Biochemist: A phenylalanine sits on a helix at this site, with acidic side chains nearby. It belongs to our target, a DUF2750 domain-containing protein from Alteromonadaceae.

The target sequence: MTQTFSDLIAMDAEQRAEYTFTALLSQGQLWGLTQKAVWAMLSAEGDACTPLFPDQQTAQHWSDVHFPGAKARAISLDELQNTLFSQWQPDEVMLMLFPVVREEDAIVVKIDEMQQAIAEEQAR

The starting minibinder, 87 residues long: MSQRELRSLVRRLLRPGEFREFTLNGYLRVHVVLDETGRIVLLQRFRRNLRTGRWRPLLVRRRKRIEPDPFFLTEDGERIPYDEFAR

The predicted pose of the binder on its target:
Amino acid sequence: MTQTFSDLIAMDAEQRAEYTFTALLSQGQLWGLTQKAVWAMLSAEGDACTPLFPDQQTAQHWSDVHFPGAKARAISLDELQNTLFSQWQPDEVMLMLFPVVREEDAIVVKIDEMQQAIAEEQAR
Amino acid sequence: MSQRELRSLVRRLLRPGEFREFTLNGYLRVHVVLDETGRIVLLQRFRRNLRTGRWRPLLVRRRKRIEPDPFFLTEDGERIPYDEFAR
């Protein structure tokens, strides 16, 4: 199945979260949002979350609505695991996986659980 | 089983508000929860630890409502509201 931007945006939240996790492992990176080298955040039911996306286009499209002026920034798997998780974890930041403009909710995951899931998939 | 096949199975076998556990083989188990409209609000995979016999979650996915409060987070943990930062 060919995955276009329209195909990705049309997925439901669970499909988008799974796709993003799979993209991280297969491509070795995902995309976050920054402005002036600082990470974009939102609350979700009281939890601070940073949005993360499977590619530049999905990241920038969402950012243009919710964070005008922010830019999509590629994050390698190494940078995520060795720098950003450690930087974010003291503030209890959760990872918001692939939000879309048309929906008011998204799937969020905890950093320590993401680290464990990555480690399990890499050991297989 | 693919994600699409699993979701199709869930739609056929579950009713709104229902929790269901699927043991797909001796080493893989899935928990699914639907809300009252029939949407999946949790899909969690587990793998069995062969030494202890316990099931370990792979990744817990939580559906949460996004609040209209954009901000930035510094390395020091300071929250800066979007309107103050993005000017």

How do they meet?

Structural biologist: Every structure and shift in binding here is a computed prediction, unconfirmed by measurement. That phenylalanine is the target's Phe21, and binder Leu59 rests against it. The binder's chain continues along the target, pairing backbone to backbone from Arg62 to Leu73. Each round alters the incumbent, the best binder so far.

Biochemist: Weaker or stronger: the binder with Ala86→Arg and Arg87→Ile?

Structural biologist: Neither, by prediction. Ile87 lies against target Lys36, which the old arginine only grazed, while Arg86 hardly reaches the target. This tail seems peripheral, and the starting design remains the incumbent.

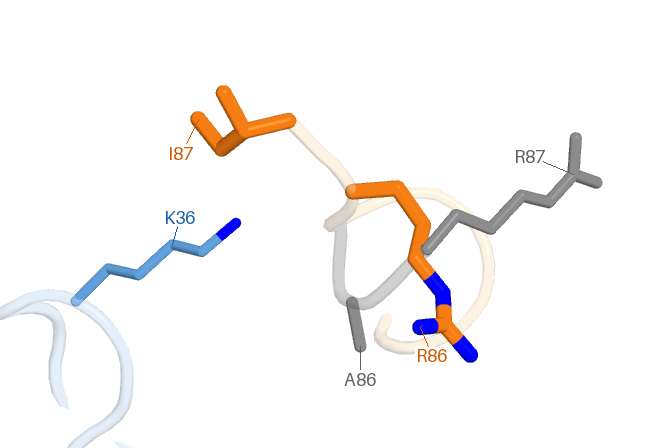
Ala86→Arg and Arg87→Ile near target Lys36, with the old binder overlaid on the new pose, old side chains gray, new ones orange and target residues blue. Throughout, dashed lines are the polar contacts of just the one model drawn; the discussion ignores those that don't recur across predictions.

Biochemist: What's the likely effect of Leu59→Trp with Pro70→Ile?

Structural biologist: Likely a large loss in binding, so both are dropped. Leu59 nestles among target Phe21, Val109, Glu113, Met114 and Ala117. Tryptophan loses Met114, perhaps being too bulky to settle in. Ile70 keeps proline's contact with target Phe67, but its more flexible backbone could share the blame.

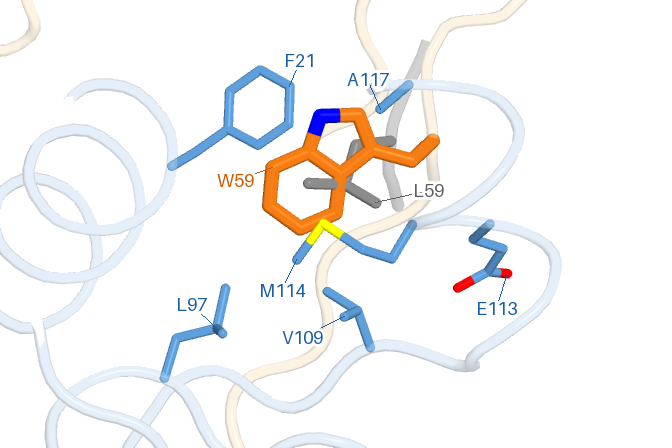
Leu59→Trp among target Phe21, Val109, Met114 and Ala117.

Biochemist: Would you expect Arg61→Lys and Glu75→Ser to destabilise the complex?

Structural biologist: No, stability likely stays the same, and so does the incumbent. Lysine preserves the positive charge, the salt bridge to target Glu18 and the packing on Ile107, and adds a bridge to Glu14. Ser75 largely lets go of target Gln87.

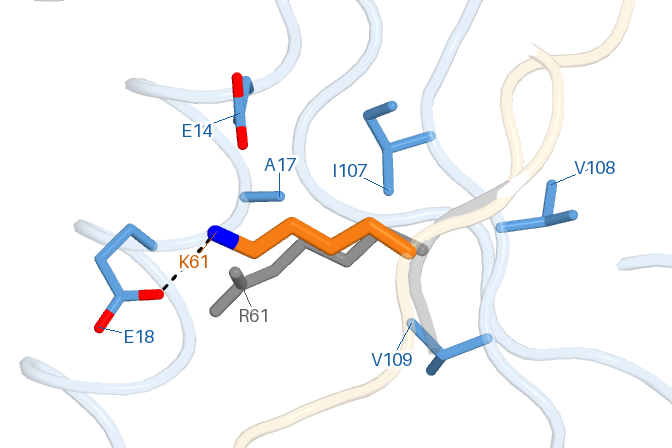
Arg61→Lys beside target Glu14, Glu18 and Ile107.

Biochemist: Suppose someone swapped in Gln3→Asn and Leu59→Phe. An upgrade?

Structural biologist: No, a predicted downgrade, and neither stays. The shorter Asn3 only brushes target Glu18, where glutamine packed. Phe59 retains target Phe21, Val109 and Met114 but loses Glu113 and Ala117. A flat ring may fit less well than branched leucine.

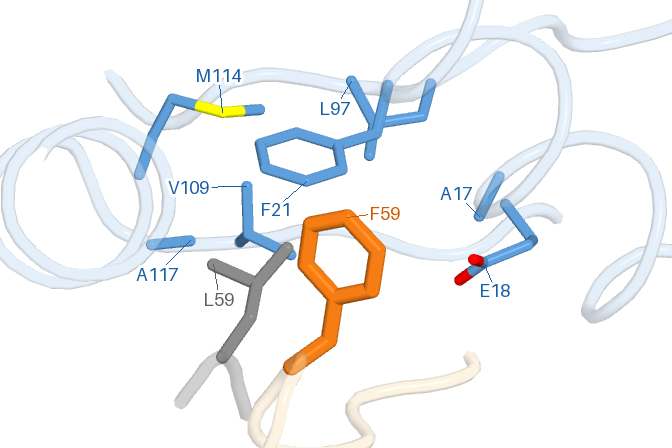
Leu59→Phe near target Phe21, Val109, Met114 and Ala117.

Biochemist: Arg4→Val with Glu75→Gln: weaker or stronger?

Structural biologist: Weaker in the prediction, so both are discarded. Position 4 has no lasting target contact either way. Gln75 loosens against target Gln87, but serine did that without apparent cost, so the contacts don't explain this one.

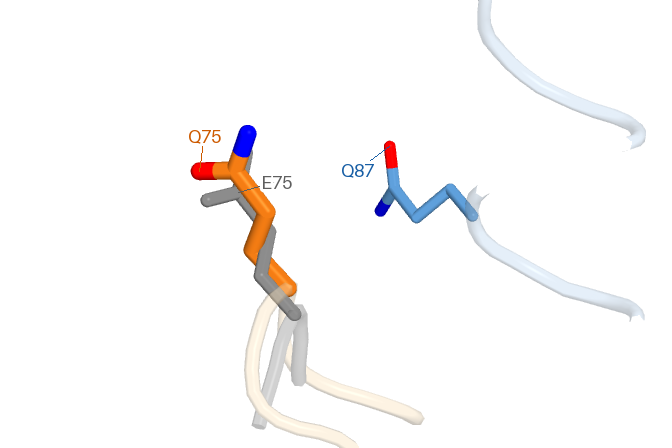
Glu75→Gln beside target Gln87.

Biochemist: What's the likely effect of Arg61→Leu and Ala86→Pro?

Structural biologist: Likely a large gain, making this the new incumbent. Leu61 gives up the salt bridge to target Glu18, keeps Ile107, and packs against Glu14 and Ala17. Even beside acidic residues, their carbon atoms and their neighbours can offer a nonpolar surface. Binder Arg56 also gains a bridge to target Glu121. Pro86 only skims the target, though it may stiffen the tail, so the credit can't be divided.

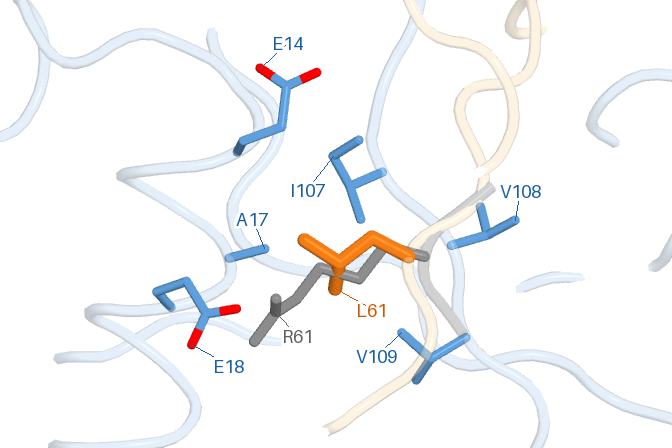
Arg61→Leu among target Glu14, Ala17, Glu18 and Ile107.

Biochemist: Would Leu59→Phe together with Phe71→Tyr destabilise that complex?

Structural biologist: Yes, it is likely much less stable, and both are rejected. Phe59 now touches more of the target, adding Leu97 and Glu113, but touching more needn't mean fitting better. Tyr71 holds target Met41 and Leu42 yet loses Ala48, possibly because its hydroxyl suits that nonpolar spot poorly.

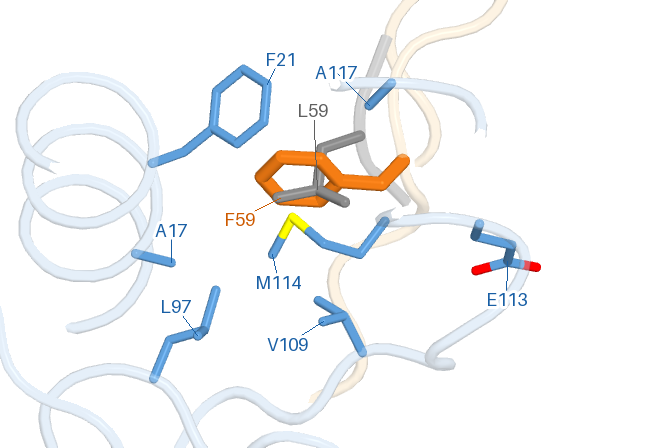
Leu59→Phe among target Phe21, Leu97, Val109 and Glu113.

Biochemist: Would Leu61→Gln with Tyr82→Phe be an upgrade?

Structural biologist: No, more of a wash in the model, and the incumbent holds. Gln61 keeps only target Ile107. Phe82 still lies on target Phe67 and Pro68, without tyrosine's hydrogen bond to the Pro68 backbone. Since glutamine is tolerated, removing arginine from 61 may have mattered more than adding leucine's packing.

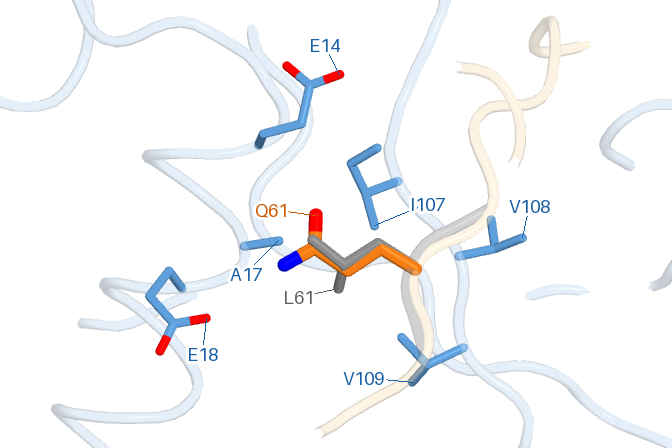
Leu61→Gln near target Glu14, Ala17 and Ile107.

Biochemist: Weaker or stronger with Arg54→His and Arg87→Leu?

Structural biologist: Predicted to be neither, so neither is kept. Position 54 stays clear of the target. Leu87 replaces a few glancing contacts with a backbone hydrogen bond to target Lys36, which needs no particular side chain.

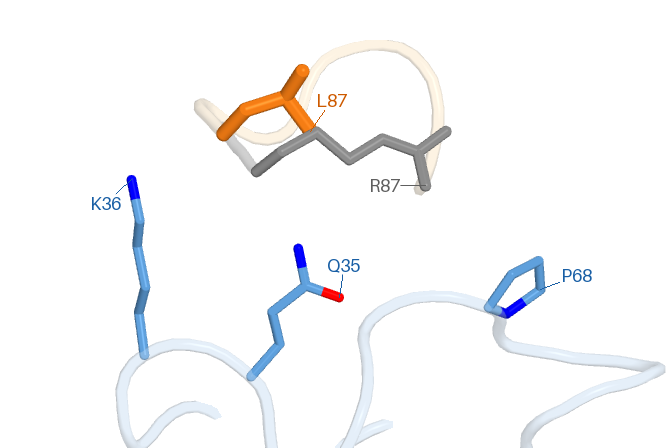
Arg87→Leu near target Gln35, Lys36 and Pro68.

Biochemist: What should Phe71→Tyr and Leu73→Pro do?

Structural biologist: They likely reduce binding, so both go. Tyr71 again loses target Ala48. Proline has no amide hydrogen to donate, and leucine's backbone pairing with target Trp39 disappears. Binder Asp69 also releases target Ser43. Either change could be responsible.

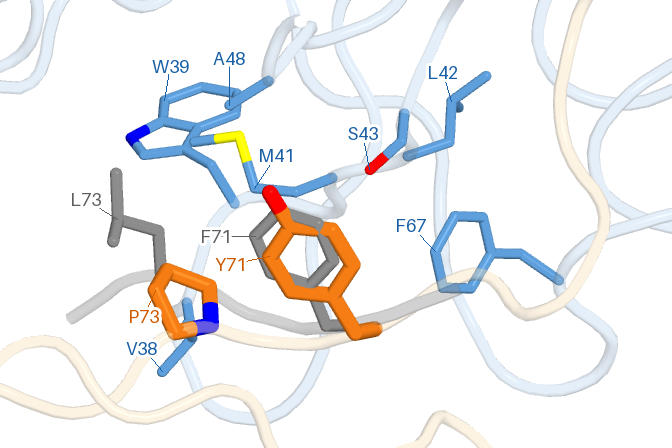
Phe71→Tyr and Leu73→Pro along target Trp39, Met41, Leu42 and Ala48.

Biochemist: Would you expect Arg65→Glu and Glu75→Tyr to destabilise things?

Structural biologist: No, computed stability is about level, and we keep the incumbent. Glu65 brings negative charge near target Glu104 and Asp105, but the backbone hydrogen bonds to Glu45 survive, and those seem to be this position's job. Tyr75 makes only slight contact with target Gln87.

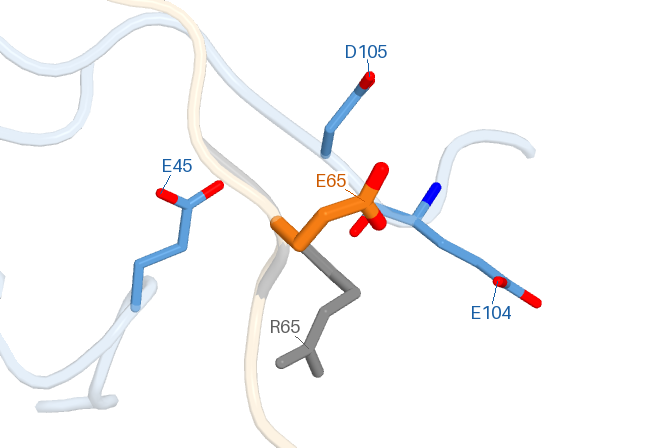
Arg65→Glu near target Glu45, Glu104 and Asp105.

Biochemist: Suppose we swap in His31→Leu and Leu58→Gly. An upgrade?

Structural biologist: Yes, a predicted upgrade, and this becomes the incumbent. Position 31 has no steady target contact, and 58 merely goes from grazing target Glu121 to grazing Ala117. Elsewhere, binder Leu43 now meets target Glu14 and binder Leu61 reaches Glu18, while binder Arg7 loses its bridge to Asp12. Glycine might relax the loop, or Leu31 steady the strands, but any benefit looks indirect.

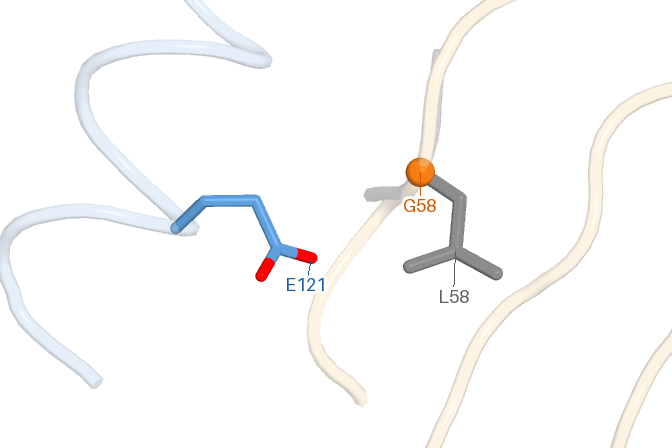
Leu58→Gly near target Glu121.

Biochemist: Leu73→Arg plus Glu75→Asp: weaker or stronger?

Structural biologist: Neither, as modelled, so the incumbent stands. Arg73 preserves the backbone pairing with target Trp39 and the packing on Met41, adding a salt bridge to Asp91 and contacts with Gln87 and Trp88. Shedding water from charged groups may cancel that benefit. Position 75 stays marginal.

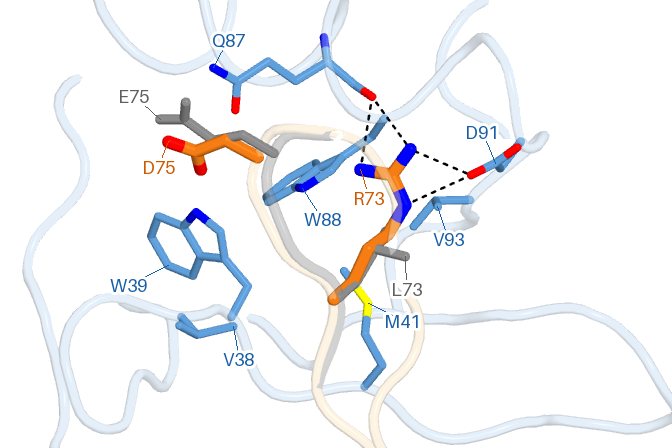
Leu73→Arg and Glu75→Asp near target Trp39, Gln87, Trp88 and Asp91.

Biochemist: And the likely effect of Arg65→Lys with Phe72→Tyr?

Structural biologist: Likely no real change, and neither is adopted. Lys65 keeps the backbone bonds and bridges to target Glu104. Tyr72 covers target Gln35, Val38, Ala40 and Phe67 as phenylalanine did, adding a hydrogen bond to Gln35. Again, extra polar contacts seem to buy little.

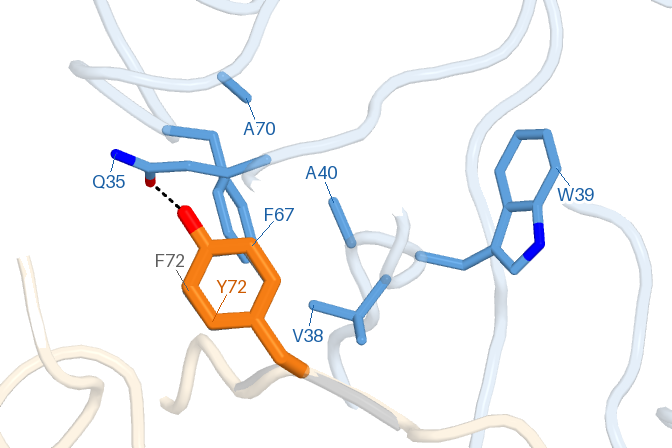
Phe72→Tyr among target Gln35, Val38, Ala40 and Phe67.

Biochemist: Would Phe72→Asn and Arg79→Trp destabilise the complex?

Structural biologist: Yes, that is the prediction, so both are set aside. Asn72 leaves phenylalanine's patch and bonds to the backbone of target Trp39 and Met41. Trp79 fills the vacancy, where arginine had hardly touched the target. But binder Ile66 loses its packing on target Glu104 and Asp105, suggesting that the substitution disturbs the neighbouring stretch.

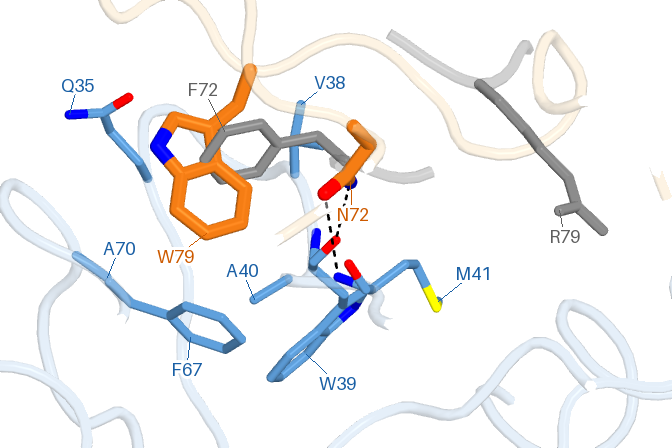
Phe72→Asn and Arg79→Trp around target Gln35, Val38, Ala40 and Phe67.

Biochemist: Would Arg54→Val with Phe71→Pro be an upgrade?

Structural biologist: No, a large predicted downgrade, and both are dropped. Position 54 still makes no contact. Pro71 forfeits both the backbone pairing with target Met41 and the ring's packing on Met41, Leu42 and Ala48, making it the likelier cause.

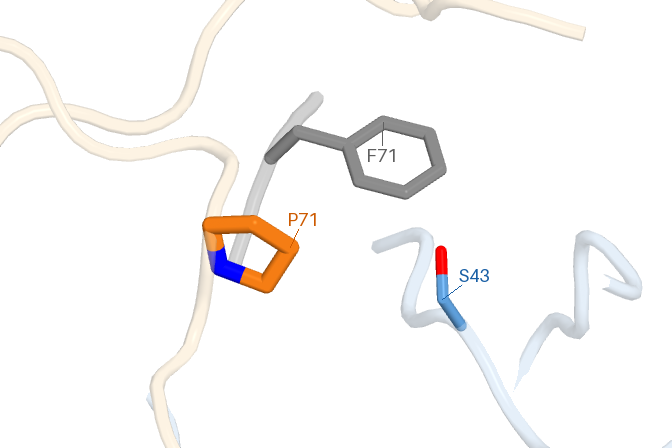
Phe71→Pro near target Ser43, with the old binder overlaid on the new pose.

Biochemist: Weaker or stronger with Ile66→Leu and Phe72→Val?

Structural biologist: Neither is predicted, leaving the incumbent in place. Leu66 loses target Ala106 but keeps Leu42, Met96 and the backbone bond to Glu104. Val72 covers less, just target Val38 and Trp39, while binder Tyr82 picks up Gln35. A ring at 72 appears dispensable.

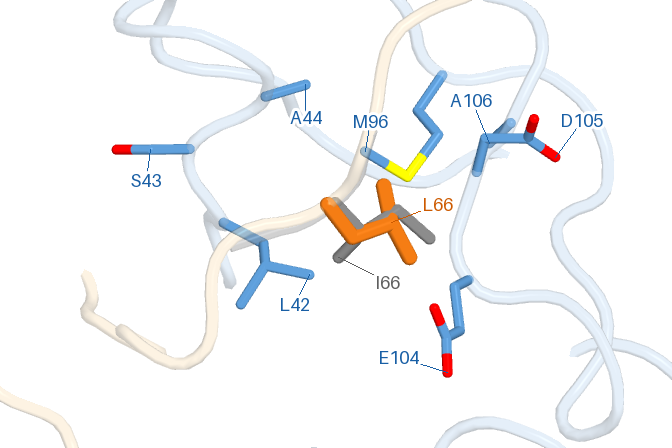
Ile66→Leu among target Leu42, Met96, Glu104 and Ala106.

Biochemist: What's the likely effect of Leu59→Thr and Phe85→Gln?

Structural biologist: Likely a large loss, so neither survives. Short, polar threonine no longer reaches target Phe21, Val109 or Met114. Gln85 trades packing on target Gln35, Lys36 and Val38 for a hydrogen bond to Gln35. Two hydrophobic contacts go together, and both may count.

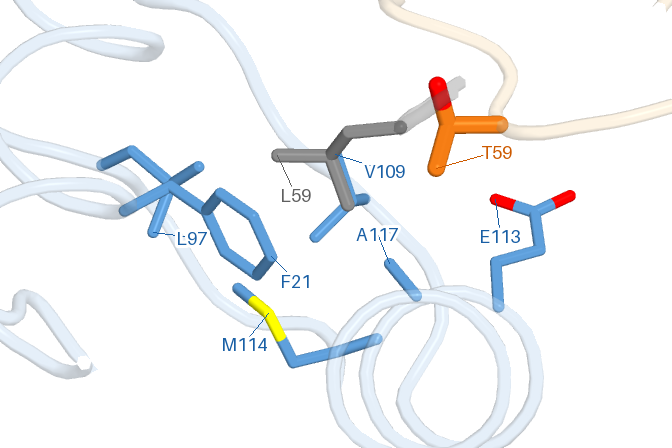
Leu59→Thr near target Phe21, Val109, Met114 and Ala117.

Biochemist: Would you expect Val10→Ile and Leu61→Arg to destabilise the complex?

Structural biologist: Yes, likely by a lot, and both are rejected. Position 10 stays off the interface. Arg61 bridges to target Glu14 and Glu18 but loses Ala17, and binder Pro57 and Arg62 lose packing too. With leucine and glutamine faring alike, I infer that a long, charged side chain is costly here despite its salt bridges, though Ile10 may contribute.

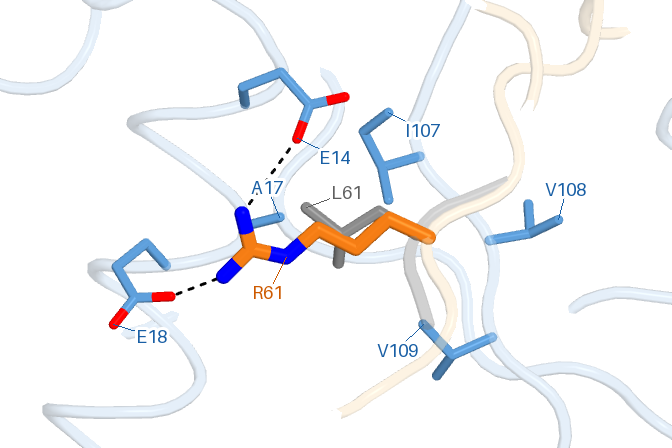
Leu61→Arg among target Glu14, Ala17, Glu18 and Ile107.

Biochemist: Which design comes out best overall?

Structural biologist: The one carrying His31→Leu, Leu58→Gly, Arg61→Leu and Ala86→Pro. It is predicted to bind far better than the start, with a confidently modelled interface.

Its sequence: MSQRELRSLVRRLLRPGEFREFTLNGYLRVLVVLDETGRIVLLQRFRRNLRTGRWRPGLVLRRKRIEPDPFFLTEDGERIPYDEFPR

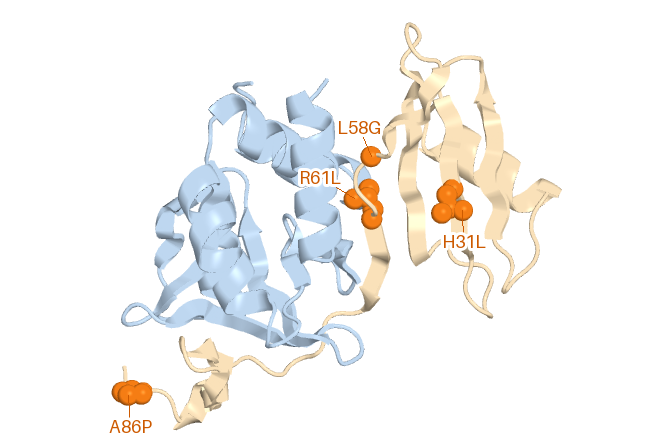
The final complex, with the target pale blue, the binder pale orange and side chains that differ from the start as orange spheres.

Biochemist: So what does this target want from a binder?

Structural biologist: The predictions favor unbroken backbone pairing through binder positions 62, 64 to 67, 71 and 73, with hydrophobic side chains anchoring it. They favor leucine at 59 against target Phe21, Val109 and Met114; leucine or glutamine at 61 over Ile107; isoleucine or leucine at 66 on Leu42 and Met96; and phenylalanine at 71 on Met41, Leu42 and Ala48. Binder positions 65, 72 and 87 allow more variety, and Phe85 looks worth keeping.

Because the changes came in pairs, the warnings are inferences: avoid aromatics or threonine at 59, arginine at 61, tyrosine at 71, and proline at 71 or 73. Acidic as this site is, the predictions favor close fit and intact backbone bonds over extra salt bridges.